Begin with an arginine. It sits in a loop at the edge of the binding site, carries a full positive charge, and has acidic residues on one side and a greasy patch on the other. A binder here has to satisfy both kinds of neighbor.

The target is the ascorbate-specific PTS system EIIA component from Gammaproteobacteria; the sequence shown may be one domain of it. EIIA proteins belong to a bacterial system that couples sugar uptake to phosphate transfer.

Target sequence: MLKALLVEANAIQLQVDAKNWQEALDIAARPLLEHHFINPSYLHAIKTTTEETGPYYVFEDERFALPHARPEDGVNRLGFSLVTLKHPITIQSSPEVDLIIMLCALDGHSHIEQGLRPIFERLSDARIREQLKQATTKEEVLNLL

Starting binder, 63 residues: HLSKMWQMVSLFEELYEKGEVDLDNDGDVERLKARMKERPGATDAQVEQAITFLLFLQPRKNQ

This is the structural model for those sequences.
Amino acid sequence: MLKALLVEANAIQLQVDAKNWQEALDIAARPLLEHHFINPSYLHAIKTTTEETGPYYVFEDERFALPHARPEDGVNRLGFSLVTLKHPITIQSSPEVDLIIMLCALDGHSHIEQGLRPIFERLSDARIREQLKQATTKEEVLNLL
Amino acid sequence: HLSKMWQMVSLFEELYEKGEVDLDNDGDVERLKARMKERPGATDAQVEQAITFLLFLQPRKNQ
């Protein structure tokens, strides 16, 4: 599911240079916008919620972020977008992250197990995270997931 | 951190499927937090993050 959705949206972008967290979110959202997984309101909601509530989707020990917002904020279908950063960034006052997977889901209950399980299981392994960070081809990423 | 988060998310999904928790119900949320805090090594900050993470995966029921 995760791999197929990343391929369908052409949403694997590696060694990206982003100057701040807003640009990193723009880059992650772009393939989802282009393939109609989300509306622009979804990206806006992620940024607004981050500013108002803080970066609840940052996992500091893993240097990883899983940005998302509510389905009614502008999700058209279940999707994922993966970005690795050439230079780590901070999101608000968070510790630095260098891996971003943007998530959009219509129903957080029926797809949480199927969509999030591989992310949490694979990215809990530090060796996998380091290999993802070093990857330069989409094939390398897909073989790690 | 991610494995603890997954344990908390999995607990929520189990209770949700049984009809025992609704994130729009403050009493249910407090009971869920208490169950999450019973897990070894879970911090209050991690529990609050899990609740917020789950909240922003859910549609609003009374929108």
């Amino acid at each position: 599911m995760l791999k197929a959705l990343l391929v369908e949206a052409n949403a694997i972008q590696l060694q990206v240079d982003a100057k701040n967290w807003q640009e990193a979110l723009d880059i992650a959202a772009r393939p989802l916008l282009e393939h109609h997984f989300i509306n622009p309101s979804y990206l806006h909601a992620i940024k607004t919620t981050t500013e108002e509530t803080g970066p609840y989707y940052v996992f500091e020990d893993e240097r990883f972020a899983l940005p998302h917002a509510r389905p009614e904020d502008g999700v058209n279908r279940l999707g994922f977008s993966l970005v690795t950063l050439k230079h780590p960034i901070t999101i608000q006052s968070s510790p630095e992250v260098d891996l971003i997977i943007m998530l959009c889901a219509l129903d957080g209950h029926s797809h949480i197990e199927q969509g999030l399980r591989p992310i949490f299981e694979r990215l809990s392994d530090a060796r996998i995270r380091e290999q993802l960070k070093q990857a330069t081809t989409k094939e390398e990423v897909l073989n790690l997931l | 951190h991610l494995s603890k988060m997954w344990q908390m998310v999995s607990l929520f999904e189990e209770l949700y499927e049984k009809g025992e928790v609704d994130l729009d119900n403050d009493g249910d949320v407090e009971r869920l937090k208490a169950r999450m805090k019973e897990r070894p090594g879970a911090t209050d900050a991690q529990v609050e993050q899990a609740i917020t993470f789950l909240l922003f995966l859910q549609p609003r029921k009374n929108q």

The arginine is the target's Arg70. Close by are the target's Phe59, Phe64, Leu116 and Phe120, which form the greasy patch, the acidic Glu60, Asp61 and Glu62, and His109 at the start of a helix. The starting binder meets this surface with its first residues, one face of helix 1, and helix 3 with the loop that follows.

Every structure and every outcome below is computed, not measured, so whether any of these designs really binds is unknown. Each step tries a swap on the current lead, and the swap is kept only if the prediction improves.

**Step 1: R60K**

The swap R60K is predicted to be neutral, and the current lead stays as it is. Binder residue 60 lies in the loop after helix 3. Arg60 rests against the target's Arg70 and Glu72, and its backbone hydrogen-bonds to Glu72. Lys60 keeps the backbone bond and the contact with Arg70, but loses the side-chain packing on Glu72. Since lysine is also positively charged, the character of the spot probably changes little.

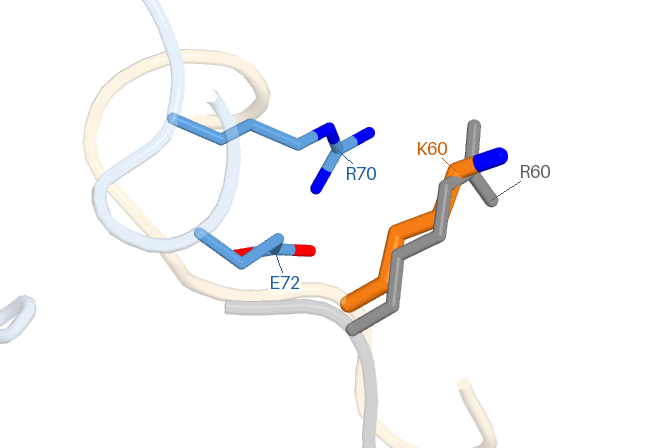
Close-up of R60K, with the old side chain in gray, the new one in orange, and the target's Arg70 and Glu72 in blue. The close-ups each come from a single predicted structure, whose polar contacts are dashed; the text goes by what most predictions agree on, which may be fewer bonds.

**Step 2: R60S**

At the same position, R60S leaves predicted affinity about where it was, so Arg60 remains. Ser60 is small and uncharged, yet it still touches the target's Arg70 and keeps the backbone bond to Glu72. Taken with the lysine result, this suggests that the side chain matters less here than the backbone bond, which all three residues make.

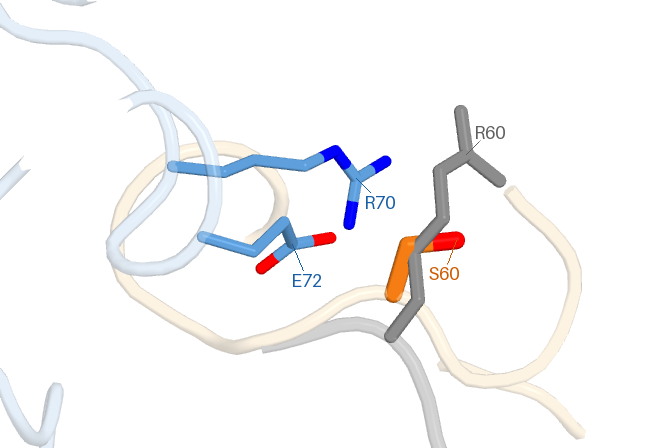
Close-up of R60S, with the target's Arg70 and Glu72.

**Step 3: E13Y**

The predicted effect of E13Y is close to nil, and the lead keeps Glu13. This residue is on helix 1, where it packs on the target's Ile112. Tyr13 holds that contact and adds one with His109. Elsewhere, however, the binder's Phe12 lets go of His109 and its Leu55 lets go of Arg70. The new aromatic contact may simply be offset by these losses.

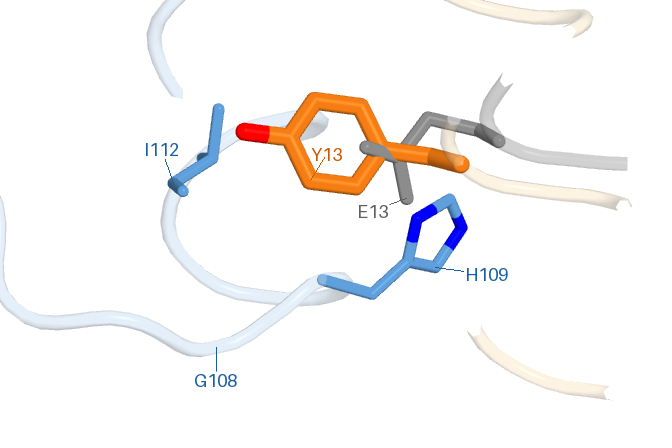
Close-up of E13Y, with the target's Gly108, His109 and Ile112.

**Step 4: L55Q**

For L55Q, predicted affinity neither rises nor falls noticeably, and Leu55 stays. It sits near the end of helix 3, with its side chain against the target's Arg70. Gln55 gives up that packing, while its backbone now hydrogen-bonds to the same arginine. One modest contact replaces another, which may be why the balance holds.

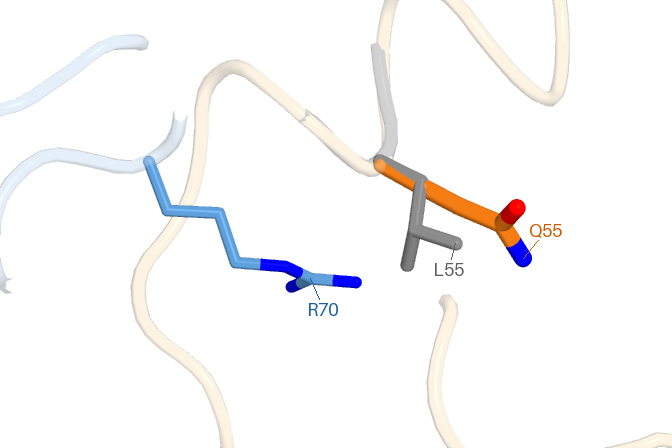
Close-up of L55Q, with the target's Arg70.

**Step 5: L2I**

L2I is another swap predicted to be neutral; the lead does not change. Leu2, in the loop before helix 1, reaches the target's Phe59, Glu62, Phe64, Phe120 and Leu123, with a backbone bond to Glu62. Ile2 keeps all of this and also touches Ser124. Leucine and isoleucine are greasy and equal in size, so a similar result is unsurprising.

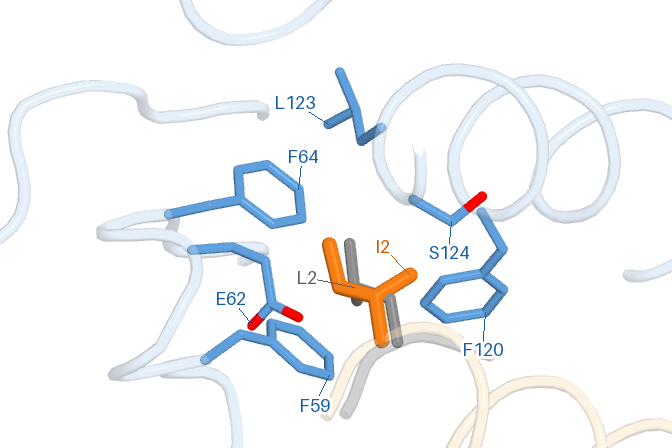
Close-up of L2I, with the target's Phe59, Glu62, Phe64, Phe120, Leu123 and Ser124.

**Step 6: L55Y**

Back at position 55, L55Y also makes no clear difference to the modelled interface, and Leu55 stays again. Tyr55 makes only marginal contact with the target's Arg70, so the larger ring gains little there. Leucine, glutamine and tyrosine all rank alike, which suggests that this side chain carries little of the predicted binding.

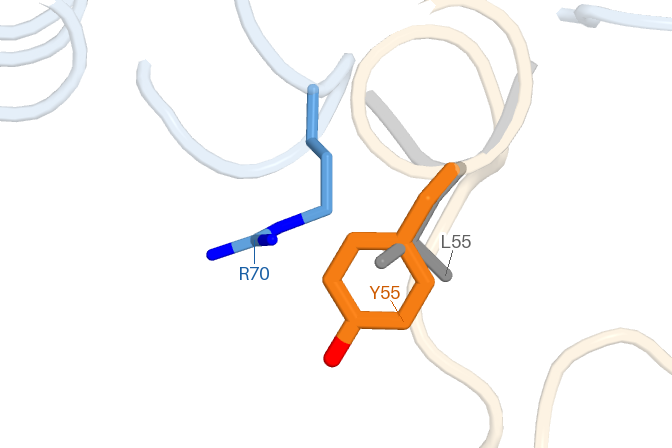
Close-up of L55Y, with the target's Arg70.

**Step 7: Q58L**

With Q58L, predicted affinity increases, and the swap joins the current lead. Residue 58 follows helix 3. Gln58 hydrogen-bonds to the target's His109 through its side chain and packs on it, while its backbone bonds to Arg70. Leu58 keeps only the backbone bond. Around it, the binder's His1 gains a bond to Glu60 and Val9 gains packing on Ile112 and Leu116, though Phe12 and Tyr16 lose packing on His109. The glutamine's bond to His109 is evidently not essential to the prediction, but the contacts do not settle where the gain comes from.

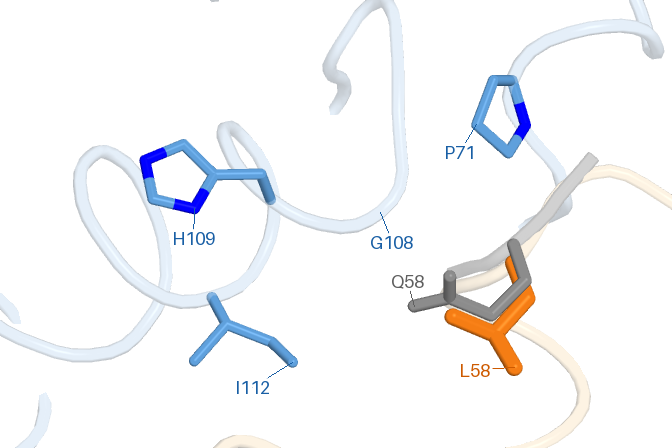
Close-up of Q58L, with the target's Pro71, Gly108, His109 and Ile112.

**Step 8: F56H**

The modelled interface deteriorates with F56H, so the lead, now carrying Leu58, keeps Phe56. On helix 3, this phenylalanine packs on the target's Thr49, Tyr56 and Arg70, and its backbone bonds to Arg70's backbone. His56 retains the backbone bond and the first two contacts but no longer packs on Arg70. The binder's Leu58 also loses its backbone bond to Arg70. A smaller, more polar ring probably covers this patch less well.

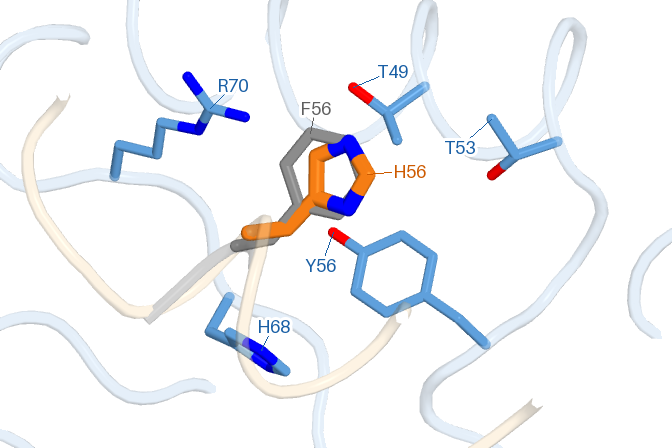
Close-up of F56H, with the target's Thr49, Thr53, Tyr56, His68 and Arg70.

**Step 9: E17I**

E17I is predicted to be neutral, and Glu17 remains. It lies toward the end of helix 1, where its side chain hydrogen-bonds to the target's His109. Ile17 has no steady contact with the target at all. Losing the bond without a visible penalty suggests that it contributes little in the model, perhaps because it sits at the edge of the interface.

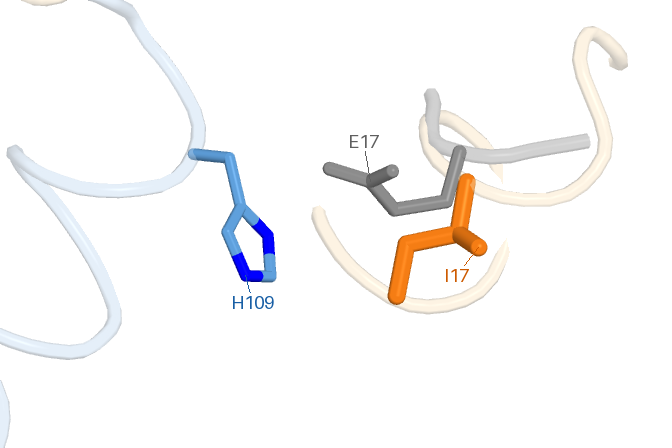
Close-up of E17I, with the target's His109.

**Step 10: H1R**

H1R is predicted to be beneficial, and Arg1 enters the current lead beside Leu58. In the previous lead, His1 packs on the target's Phe59 and Asp61, hydrogen-bonds to Glu60, and makes a backbone bond to Glu62. Arg1 has no steady contact. Instead the binder's Ser3 takes over, packing on Asp61 and bonding to Glu62 through both backbone and side chain, while Leu2 loses its packing on Phe59 and Phe64. A positive charge near so many acidic residues may help at a distance, but the contacts do not show it.

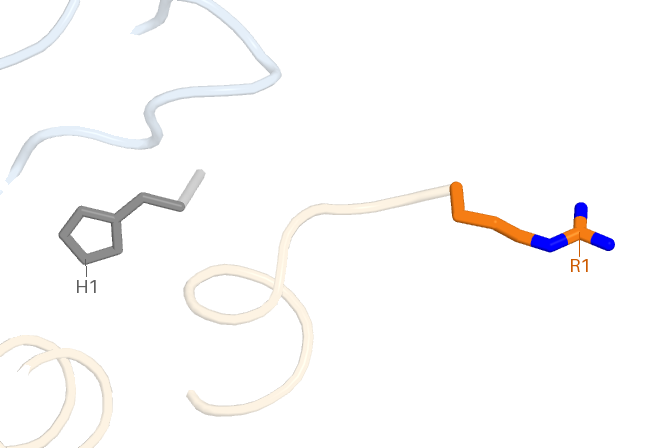
Close-up of H1R, with the old binder laid onto the new pose and no target residue close enough to be drawn.

**Step 11: Y16L**

Predicted affinity falls steeply with Y16L, and Tyr16 stays. From helix 1, the tyrosine hydrogen-bonds to the target's His109 and packs on Ile112 and Glu113. Leu16 only grazes Ile112. The binder's Glu13 shifts its contacts too, forming a salt bridge with Arg117 but coming near the like-charged Glu113. Leucine has neither the ring nor the hydroxyl, and the loss of both probably explains much of the drop.

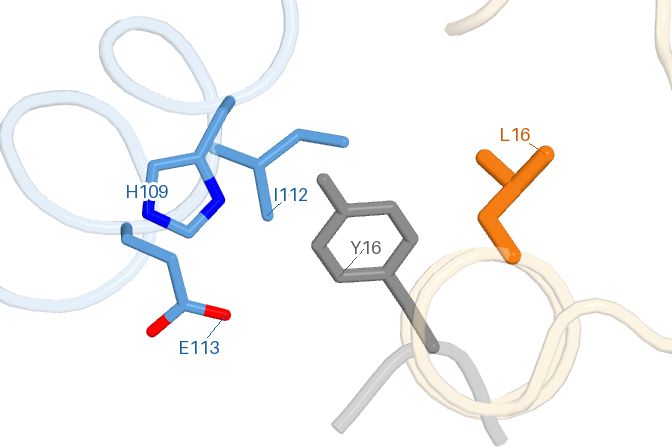
Close-up of Y16L, with the target's His109, Ile112 and Glu113.

**Step 12: M5Y**

The outcome of M5Y is level with the current lead, which keeps Met5. At the start of helix 1, Met5 packs on the target's Phe59. Tyr5 does the same and adds a side-chain bond to the backbone of Tyr56. Meanwhile the binder's Glu13 loses packing on Leu116 and Phe120, which may cancel the gain.

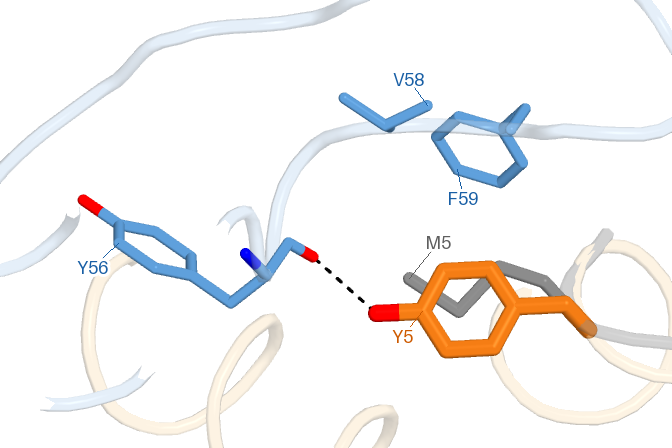
Close-up of M5Y, with the target's Tyr56, Val58 and Phe59.

**Step 13: Q49R**

The predicted effect of Q49R is positive, so Arg49 joins Arg1 and Leu58 in the current lead. On helix 3, Gln49 packs on the target's Tyr56 and bonds through its side chain to the backbones of Pro55 and Val58. Arg49 keeps the packing and the bond to Val58, gives up the one to Pro55, and forms a salt bridge with Glu60. That pairing of opposite charges is the likeliest source of the gain.

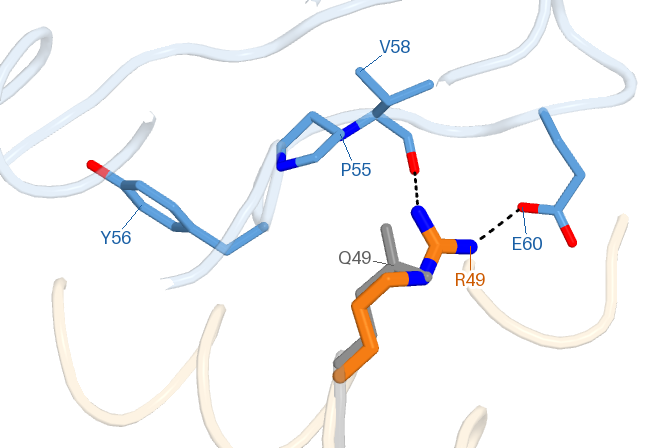
Close-up of Q49R, with the target's Pro55, Tyr56, Val58 and Glu60.

**Step 14: F53V**

F53V is predicted to be strongly deleterious, and Phe53 stays. This helix 3 residue packs on the target's Tyr57, Phe59, Leu66, His68 and Leu116, with a backbone bond to His68. Val53 touches only Leu116. The whole binder also shifts, and Ser3 loses its contacts with Asp61 and Glu62. Valine is probably too small to fill the space the ring leaves, although the shift makes it hard to assign the loss to any single contact.

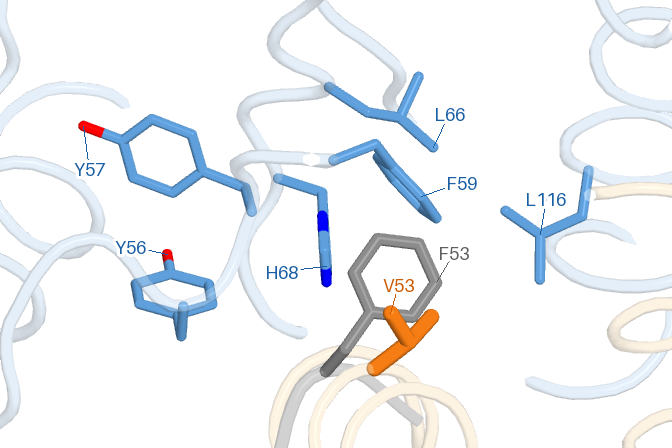
Close-up of F53V, with the target's Tyr56, Tyr57, Phe59, Leu66, His68 and Leu116.

**Step 15: L58K**

Returning to position 58, L58K is predicted to be neutral, and Leu58 stays. The leucine packs on the target's Gly108 and makes a backbone bond to Arg70. Lys58 keeps that bond but loses the packing and brings a positive charge close to Arg70. Since this costs little in the prediction, a greasy side chain does not seem to be required here.

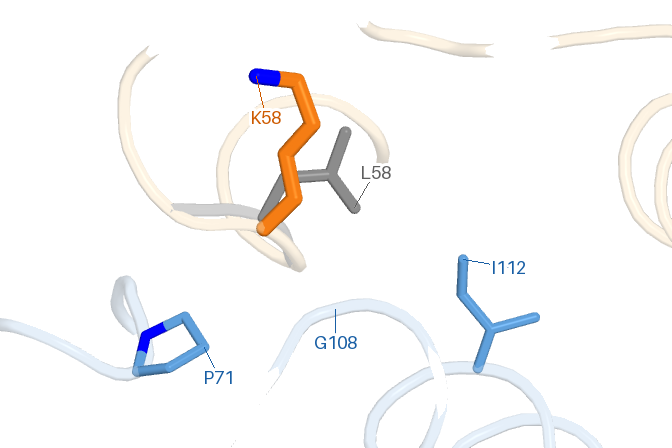
Close-up of L58K, with the target's Pro71, Gly108 and Ile112.

**Step 16: P59R**

With P59R, predicted affinity decreases, and Pro59 is retained. In the loop after helix 3, the proline packs on the target's Pro71. Arg59 loses that contact and comes only marginally near Arg70 and Glu72. The binder's Tyr16 also loses its packing on His109, and Glu13 its backbone bond to Arg117. A long, charged side chain is probably a poor replacement for a compact, greasy one at this spot.

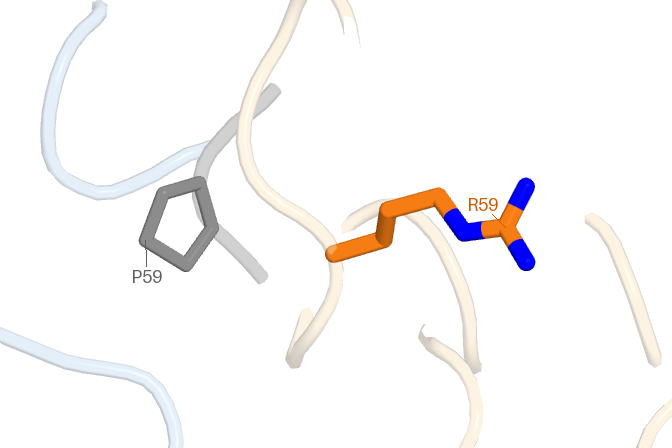
Close-up of P59R, with the old binder laid onto the new pose and no target residue close enough to be drawn.

**The final design**

The best design overall is the starting binder with H1R/Q49R/Q58L. It is predicted to be far better than the start, and its modelled interface is a confident one.

Final binder: RLSKMWQMVSLFEELYEKGEVDLDNDGDVERLKARMKERPGATDAQVERAITFLLFLLPRKNQ

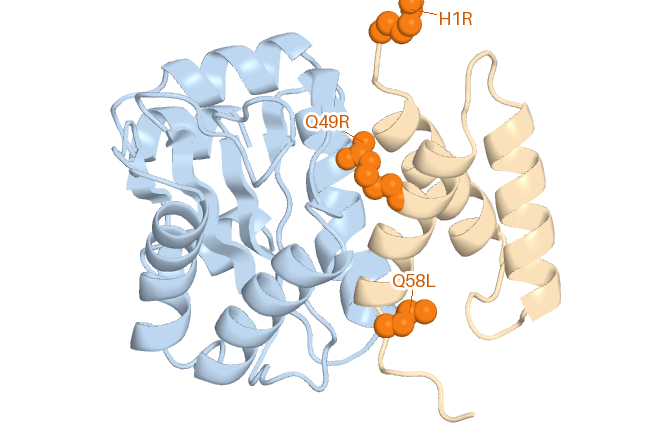
The whole final complex, with the target in pale blue, the binder in pale orange, and the side chains that differ from the start as orange spheres.

**What this target wants from a binder**

The predictions favor aromatic side chains at three binder positions. Phe53 fills the greasy pocket around the target's Phe59, Leu66 and Leu116, and cutting it to valine is costly. Tyr16 combines a ring with a polar group that reaches His109, and leucine cannot stand in for it. Phe56 covers Tyr56 and Arg70, where histidine does less well. At position 59, compact proline against Pro71 is favored over arginine.

Charge helps where it has a partner. Arg49 facing Glu60 is the clearest case. Arg1 is also favored near the acidic stretch, but for reasons the contacts leave open. At position 58, leucine ranks above glutamine and lysine about level with leucine, so what matters there may be less the side chain than the backbone bond to Arg70 and the effects on neighboring residues.

Other positions are forgiving of the swaps tried: 2, 5, 13, 17, 55 and 60 all accept changes with little predicted effect. They offer room to adjust other properties, though combinations of those swaps remain untested. The main things to avoid are shrinking the aromatic residues at 16 and 53, making 56 more polar, and replacing the proline at 59 with a long, charged side chain.